Nanobody variants against the BUD32 subunit of the EKC/KEOPS complex

The target is BUD32 from Hypocreales, a subunit of the EKC/KEOPS complex; the sequence may cover only one domain of it.

Target sequence: MADNSVEYPNVEYPGGFGIHDVIGYGNSSLLVLDSRTLETVTAIKKPLDANGALHVDRERQIYERFARQGGHGGLLKYYGTVENGIRLEYAARHDLDTPDVIEQPLHVRRRWIMQIAVALCFIHGAGVIHGDLRRANILVDDKLHAKVADFAGSSLDLSPLLIESPAFNPYYTPLSTKGDIYAFDQI

The binder is a 118-residue nanobody, numbered sequentially along its chain rather than by an antibody scheme.

Starting sequence: QVQLVESGGGLVQPGGSLRLSCVDSRSISNDFVHNWYRQAPGKERELVAALLGGGYVAYADSVKGRFTISRDNAKNTVYLQMRDLKPEDTAVYYCNLGREFNGRDGPWGQGTQVTVSS

A model of the two together, with the target as the first chain:
């Protein structure tokens, strides 16, 4: 399909937000920064279409599962739903592929590896398989703590993944936590 | 390494038009998010237009209705068609690829200067 022949629909923002609030976007979803609704800065992830709604709903279910399991510091804090989206902690230092982040001292980077491993144990114990564990999905907060993020394609209770990732399962073996372990070793 | 090259800027009178081009050395597809930013002297870089991988667009309020973003995958090129240009549109214009959902902006090239003056 030729893109130069397509009339593109405009992004629909969460109520009260506009383009100046946008801090990220993917194929089917939008991320906006909210510095106004709570005492802390948060991010709202909003679906743009039905496919995005499926992914955001999967991610919502997973964060609610994490909350029922007691939560974990190696995950973004979940603040609940906002319209058809979800509200999450904002990780101000971005991901492990960010130049400022990858240039941190060795002892900090070693600490991140441990933090990711501990978080992954919690994730798996909660019945979740990440399915796309890679540096771009490891965020760093303003205290230089690593957080595993982006569960939009993840499996809950062995449901099918909503994403294909070579990092997770290059040999297309049956779905299991081993795919996340393989991906973790690549980090 | 991604190499993005902006072109098409220049000097134009108010009310005029320009079409900016952003050529990506890699193949372009609907899976990539392409942004146009601009930076006027002494001001922060601001998002002007974005074409999301899912086929949605976002425009700054100051350019909505006047600017149109599009892409041509056969030419590995993303365009910003600017019409009814105003002096306040004067800036260096940059393109970049949208990164992951986490809101990180990619590396910046040298950009292309647009000057709107009578």
């Amino acid at each position: 399909m030729a893109d130069n022949s397509v009339e593109y629909p405009n992004v629909e923002y969460p109520g009260g937000f506009g383009i100046h609030d946008v801090i990220g976007y993917g194929n089917s979803s939008l991320l906006v920064l909210d510095s106004r609704t709570l005492e802390t800065v948060t991010a709202i992830k909003k679906p743009l279409d039905a496919n995005g709604a499926l992914h955001v709903d999967r991610e919502r279910q997973i964060y609610e599962r994490f909350a029922r399991q007691g939560g974990h510091g190696g995950l973004l804090k979940y603040y609940g739903t906002v319209e058809n989206g979800i509200r999450l902690e904002y990780a101000a230092r971005h991901d492990l592929d960010t130049p400022d982040v990858i240039e941190q001292p060795l002892h900090v980077r070693r600490r991140w590896i441990m933090q990711i491993a501990v978080a992954l144990c919690f994730i798996h114990g909660a019945g979740v398989i990440h399915g796309d564990l890679r540096r771009a999905n490891i965020l760093v907060d303003d205290k230089l703590h690593a957080k595993v993020a982006d569960f939009a394609g993840s499996s809950l209770d062995l449901s099918p993944l909503l994403i294909e990732s070579p990092a997770f399962n290059p040999y297309y073996t049956p779905l299991s936590t081993k795919g996340d372990i393989y991906a973790f070793d690549q980090i | 390494q991604v190499q993005l090259v902006e072109s098409g800027g220049g000097l134009v009178q108010p009310g005029g038009s320009l079409r900016l081009s952003c050529v990506d050395s890699r193949s372009i597809s609907n899976d990539f998010v392409h942004n146009w930013y601009r930076q006027a002297p002494g001001k922060e870089r601001e998002l002007v237009a974005a074409l999301l991988g899912g086929g949605y667009v976002a425009y700054a309020d100051s350019v909505k209705g006047r600017f149109t973003i599009s892409r041509d995958n056969a030419k590995n090129t993303v365009y910003l068609q600017m019409r009814d240009l105003k002096p306040e549109d004067t800036a260096v214009y940059y393109c970049n690829l949208g990164r992951e959902f986490n809101g990180r902006d990619g590396p910046w090239g040298q950009g292309t200067q647009v000057t709107v003056s009578s």

The site on the target comprises an N-terminal loop, a helical patch at Ile19, a strand bearing Tyr25, and a loop with Leu48 and Asp49. The starting binder meets it mostly through CDR2, with further contacts from CDR1, CDR3 and the framework. All structures and binding changes here are computed predictions, not measurements. Each variant is made from, and compared with, the best design so far, called the working design.

1. In the V33N/L52E/Y56F variant, the predicted interaction with the target is greatly weakened. Binder Val33 (CDR1) and Leu52 (CDR2) originally lie against target Tyr25, while binder Tyr56 hydrogen-bonds to the target's Leu48 backbone. The variant cannot be placed reliably, so its contacts are unknown. Polar and charged groups may suit the aromatic ring poorly, but the replacements cannot be judged separately. The starting sequence remains the working design.

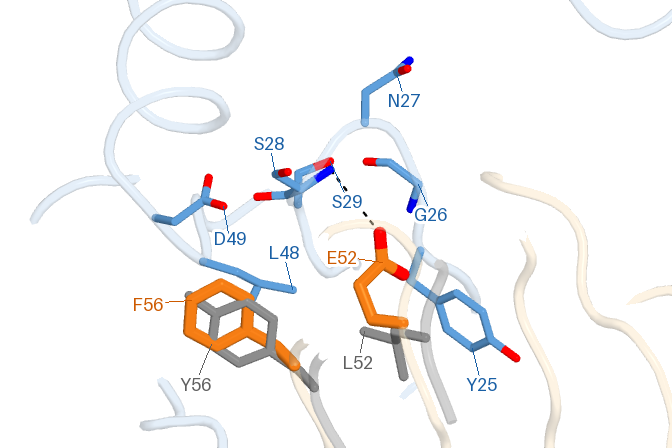
Y56F and L52E near target Tyr25, Leu48 and Asp49, with old side chains gray, new ones orange and target residues blue. In every panel, a dashed line is a polar contact in that particular model; some don't hold up in repeat predictions, and the text doesn't count them.

2. Consequence of A58L: stronger predicted binding. Binder Ala58 in CDR2 touches target Val11 and Ile19; leucine keeps both and also reaches Tyr13 and Tyr25. Binder Leu52 gains contact with target Leu48, while binder Leu47 loses target Ile19. The longer nonpolar side chain probably fills a hydrophobic space that alanine leaves partly empty. This variant becomes the working design.

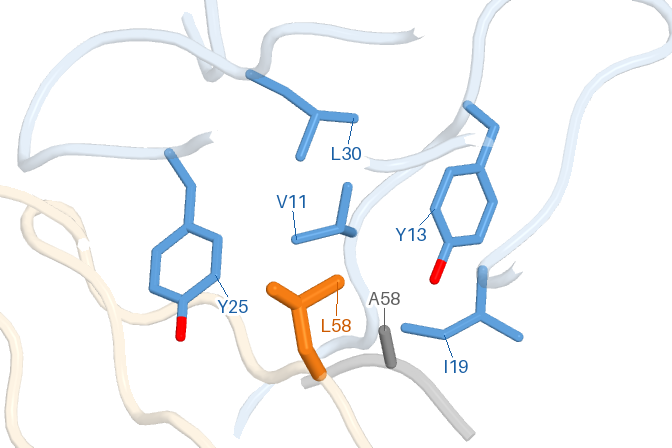
A58L among target Val11, Tyr13, Ile19, Tyr25 and Leu30.

3. The modelled grip of the A50L/L58Y/F101S variant on the target loosens sharply. In the working design, binder Ala50, Leu58 and Phe101 (CDR3) all contact target Tyr25, and Phe101 also bonds to it backbone to backbone. No dependable complex emerges for the variant. Enlarging two side chains may crowd this area, and serine removes an aromatic surface. The replacements are dropped.

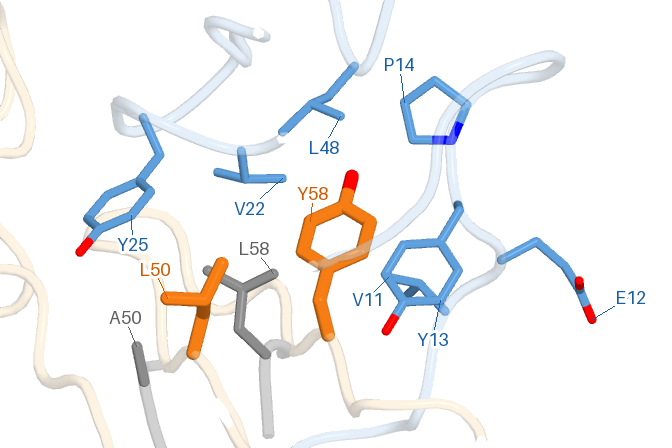
L58Y and A50L with target Val11, Tyr13, Val22 and Tyr25.

4. The G53R/Y56F/V57I/E100D variant's predicted affinity for the target decreases steeply. Beforehand, binder Gly53 grazes target Gly26 and Asn27, and binder Tyr56 and Val57 line the N-terminal loop. Binder Glu100 forms a salt bridge with target Arg134, close to the like-charged Asp150. A shorter aspartate might miss that bridge, but the variant's position is too uncertain to tell. The working design stands.

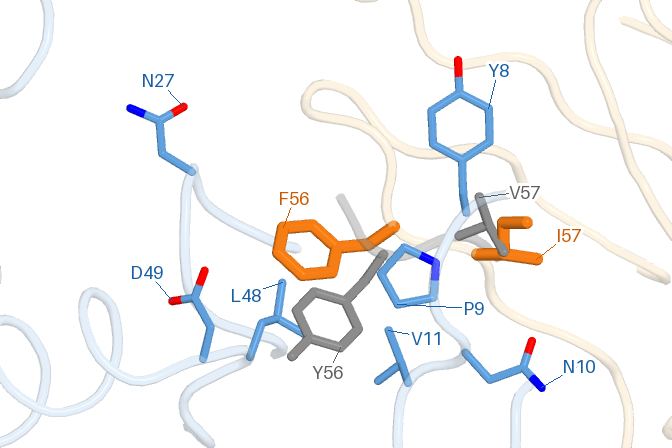
Y56F and V57I beside target Tyr8 to Val11, Leu48 and Asp49.

5. In the G53R/G54N/F101I variant, the computed interaction is strengthened. The binder's two CDR2 glycines only brush the target, whereas Arg53 hydrogen-bonds to target Tyr25, and Asn54 rests against that residue and bonds to the Gly26 backbone. Binder Ile101 gives up the backbone bond of Phe101 but touches target Val22 as well as Tyr25. The binder shifts: its Leu47, Tyr56 and Leu58 gain contacts with target Ile19, Asp49 and Val22 respectively, while its Asn35 and Ala50 leave Tyr25. The new polar contacts plausibly help, though no replacement is tested alone. All three enter the working design.

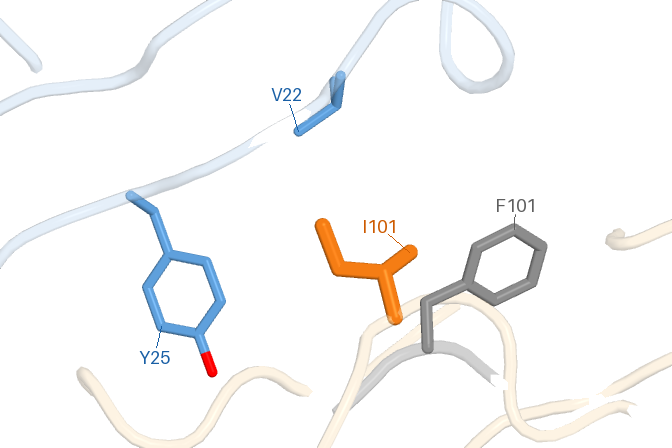
F101I near target Val22 and Tyr25, with the old binder laid onto the new pose.

6. Consequence of R53S/V57I/I101N: much weaker predicted binding. Binder Ser53 bonds to target Asn27 instead of Tyr25, and Asn101 only skims the target where isoleucine lay against Val22 and Tyr25. Binder Ile57 retains its backbone bonds to target Pro9 and Val11. The pose moves, restoring some earlier contacts but costing binder Asn54 its hold on Tyr25 and Gly26. Losing these contacts along the strand may explain the decline. The variant is set aside.

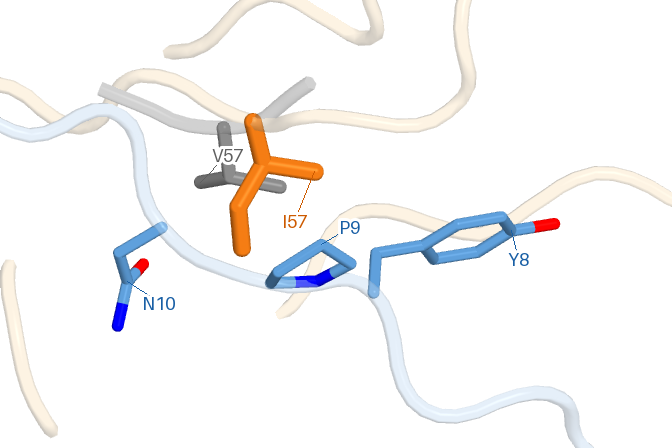
V57I next to target Tyr8, Pro9 and Asn10.

7. The L51D/G55E/Y59W variant's grip is predicted to loosen greatly. In the working design, binder Leu51 leans on target Tyr8, Gly55 sits lightly by Tyr8 and Pro9, and Tyr59 touches Asn10 and bonds through its backbone to Tyr13. The variant yields no trustworthy arrangement. Two new negative charges could be unwelcome beside an already acidic target loop, and tryptophan adds bulk. Nothing is carried forward.

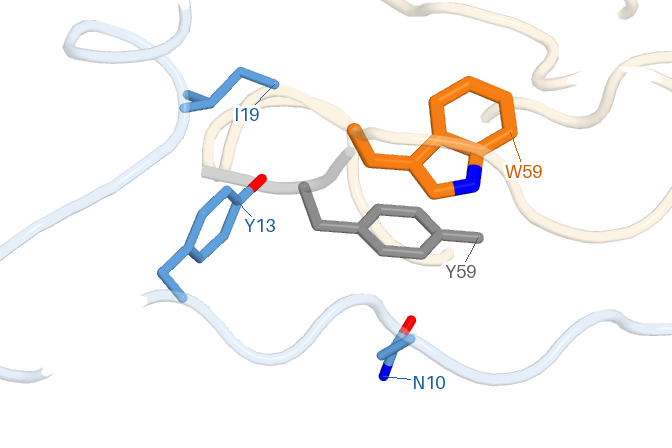
Y59W with target Asn10, Tyr13 and Ile19.

8. The Y56F/V57A/G98P/G103S variant's modelled affinity increases. Binder Phe56 loses the hydrogen bond to target Asp49 but lies against Pro9, Val11, Leu48 and Asp49. Binder Ala57 gives up target Tyr8 while keeping the backbone pairing with Pro9 and Val11. Elsewhere, binder Arg19 bonds to target Ser5, binder Lys64 forms a salt bridge with target Glu12, and binder Leu58 reaches target Leu30; binder Ile101 leaves Tyr25. Positions 98 and 103 make no lasting target contact before or after, so any effect is presumably indirect, perhaps through CDR3 stiffness. Y56F also appears in variants 1 and 4, so its presence alone does not decide the outcome. All four replacements join the working design.

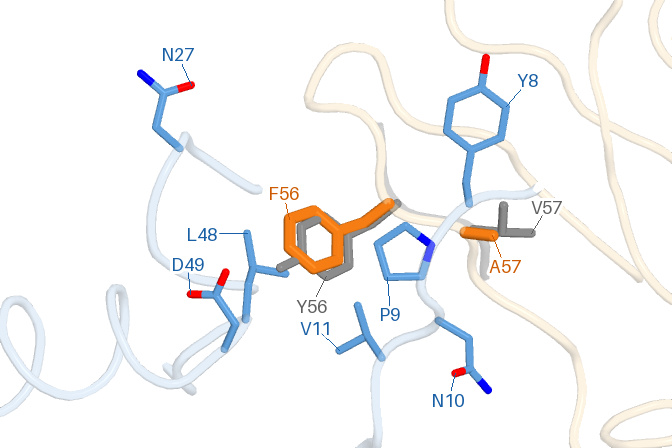
Y56F and V57A alongside target Tyr8, Pro9, Val11, Leu48 and Asp49.

9. In the N54W/Y59I/I101N/N102F variant, the predicted interaction is much weaker. Binder Trp54 spreads over target Tyr25 to Asn27 but lacks the bond to Gly26, and Phe102 touches target Val22 without the bond Asn102 makes to its backbone. Binder Asn101 trades Val22 contact for a bond to the target's Ile23 backbone, while Ile59 keeps the contacts of tyrosine. Binder Arg53 also loses a bond to Tyr25. New framework bonds to target Glu7 and Tyr8 apparently do not compensate. The working design is unchanged.

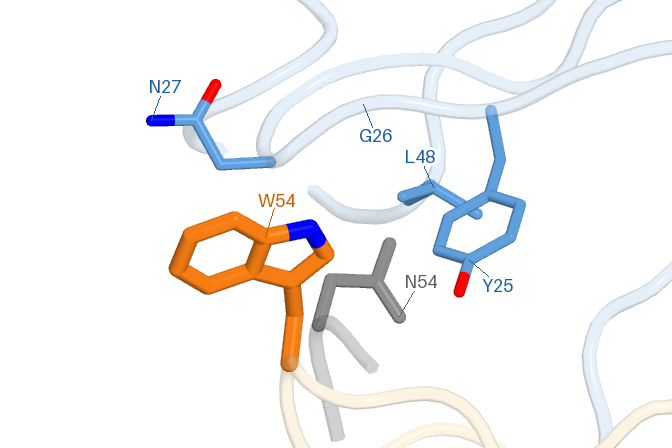
N54W by target Tyr25, Gly26, Asn27 and Leu48.

10. Consequence of R53Y/N54H/F56W: weakened binding in the prediction. Binder Tyr53 still touches target Tyr25 but lacks the hydrogen bonds of arginine. His54 preserves the bond to target Gly26, and Trp56 adds target Asn10 to the contacts of phenylalanine, while binder Leu58 loses target Leu30. The added aromatic surface seems not to make up for the lost contacts, and the variant is not kept.

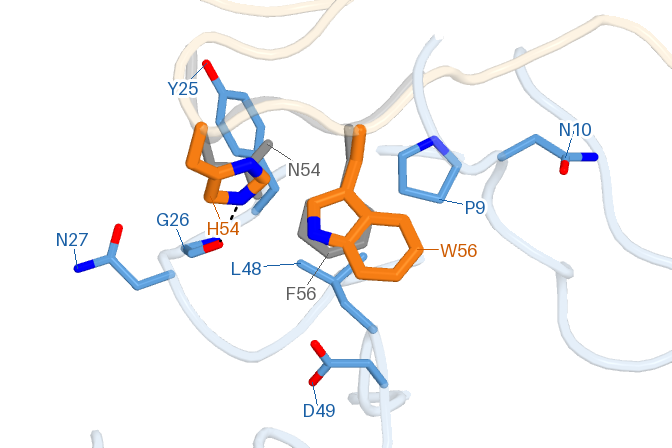
F56W and N54H with target Pro9, Asn10, Tyr25, Gly26 and Leu48.

11. The computed grip of the N54Y/A57G/Y59F/N102I variant loosens markedly. Binder Tyr54 touches target Asn27 in place of Tyr25 and Gly26, and Ile102 only grazes Val22. Binder Gly57 and Phe59 keep their backbone bonds, though glycine may make CDR2 more flexible. As in variant 9, both asparagines' bonds to the target backbone disappear, a plausible shared cause that the same new framework bonds fail to offset. The working design stays.

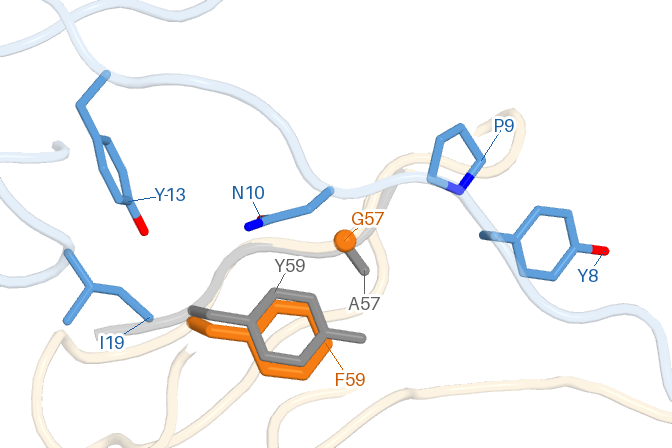
A57G and Y59F along target Tyr8, Pro9, Asn10 and Tyr13.

12. The A57W variant's expected affinity decreases sharply. Binder Ala57 pairs with target Pro9 and Val11 through its backbone, and with tryptophan there no credible complex is found. This is the only replacement, so the loss belongs to it. The large indole ring probably prevents the close approach that backbone pairing needs. Alanine is retained.

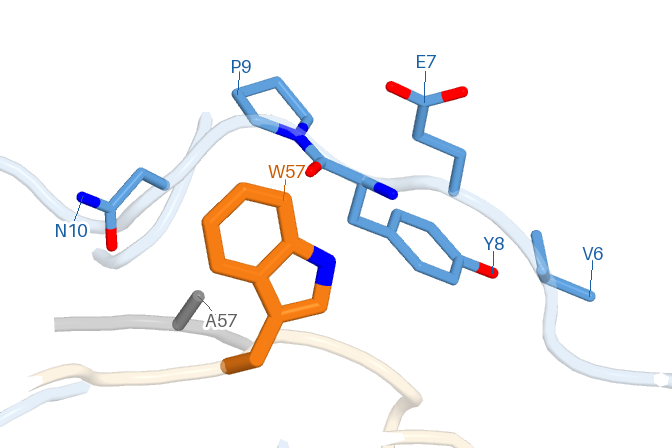
A57W beside target Val6 to Asn10.

13. In the A50V/L51I/R53W variant, the modelled interaction is greatly weakened. Binder Val50 brushes target Ile19 as alanine does, and Ile51 meets target Tyr8 as leucine does. Binder Trp53 touches and hydrogen-bonds to target Tyr25 but loses the backbone bond, while binder Ile101 regains Tyr25. These modest contact changes do not explain so large a decline. The variant is discarded.

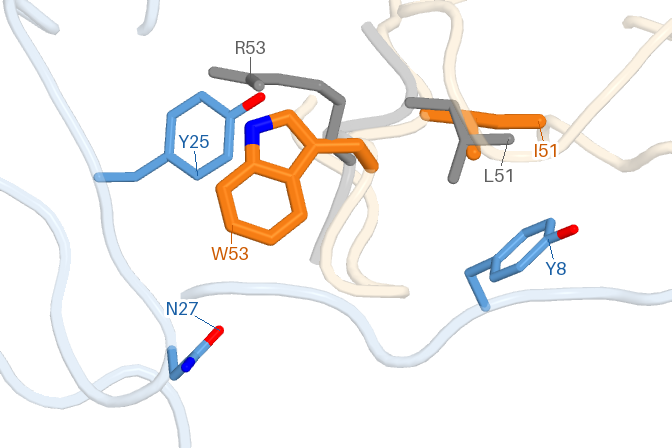
R53W and L51I near target Tyr8, Tyr25 and Asn27.

14. Consequence of N54G/F56Y/A57V: weaker computed binding. All three positions return to their starting residues. Binder Tyr56 recovers its bond to target Asp49 and Val57 its contact with target Tyr8, but Gly54 has no stable contact where asparagine engaged Tyr25 and Gly26. The result supports Asn54, Phe56 and Ala57 as a set without singling one out, and they remain in the working design.

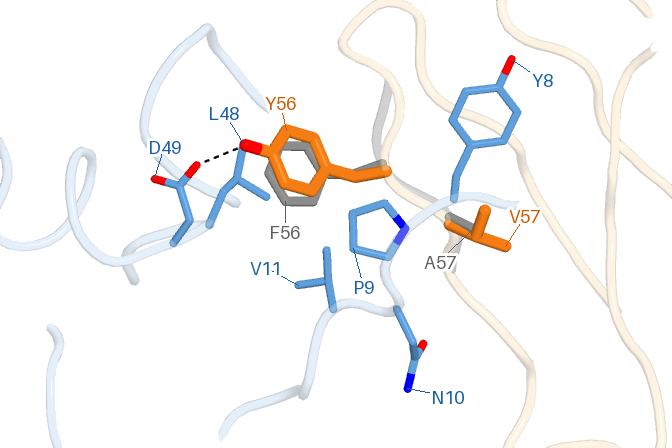
F56Y and A57V with target Tyr8, Pro9, Val11, Leu48 and Asp49.

15. The predicted grip of the L51M/L52Y/I101S variant loosens drastically. In the working design, binder Leu51, Leu52 and Ile101 make nonpolar contacts with target Tyr8, Tyr25 and Val22 respectively. The variant settles into no convincing position. Tyrosine may crowd Tyr25, and serine offers Val22 little hydrophobic surface. The replacements are not adopted.

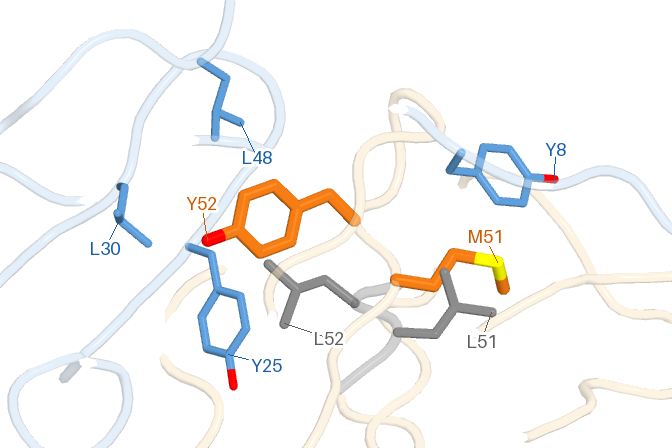
L52Y and L51M among target Tyr8, Tyr25, Leu30 and Leu48.

The best design overall is variant 8, carrying G53R/G54N/Y56F/V57A/A58L/G98P/F101I/G103S relative to the start. It is predicted to bind far better than the starting nanobody, with moderate confidence in the modelled interface.

Final sequence: QVQLVESGGGLVQPGGSLRLSCVDSRSISNDFVHNWYRQAPGKERELVAALLRNGFALYADSVKGRFTISRDNAKNTVYLQMRDLKPEDTAVYYCNLPREINSRDGPWGQGTQVTVSS

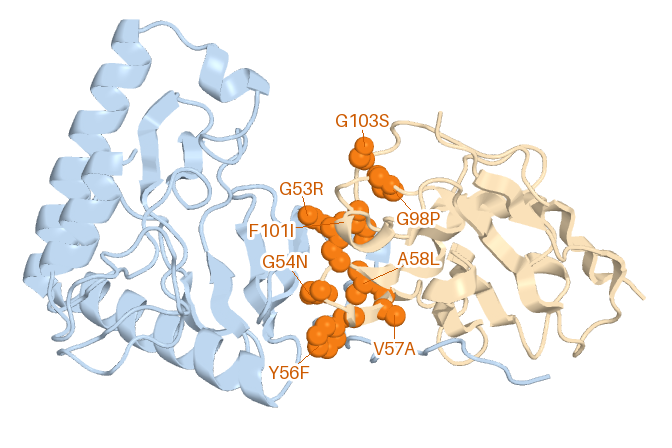
The whole final complex, with the target pale blue, the binder pale orange and side chains that differ from the start as orange spheres.

The predictions favor a binder whose CDR2 pairs backbone to backbone with the target's N-terminal loop while surrounding target Tyr25. Single replacements support two choices most directly: leucine at binder position 58, in the hydrophobic patch around target Val11, Tyr13 and Ile19, and avoiding a side chain as large as tryptophan at position 57, where alanine serves.

The other preferences are inferred from grouped replacements. Binder positions 53, 54 and 102 appear to need hydrogen-bonding residues, here Arg, Asn and Asn, facing target Tyr25, Gly26 and Val22. Nonpolar side chains suit binder positions 33, 51, 52 and 101, and Phe56 fits between the target's Pro9 and Leu48 regions. Binder Tyr59 and framework residues including Arg19, Lys64 and Arg71 extend the interface along the acidic N-terminal loop. The predictions disfavor variants that put acidic residues at 51, 52 or 55, serine or asparagine at 101, or bulky rings at 53, 54 or 102 at the expense of hydrogen bonds.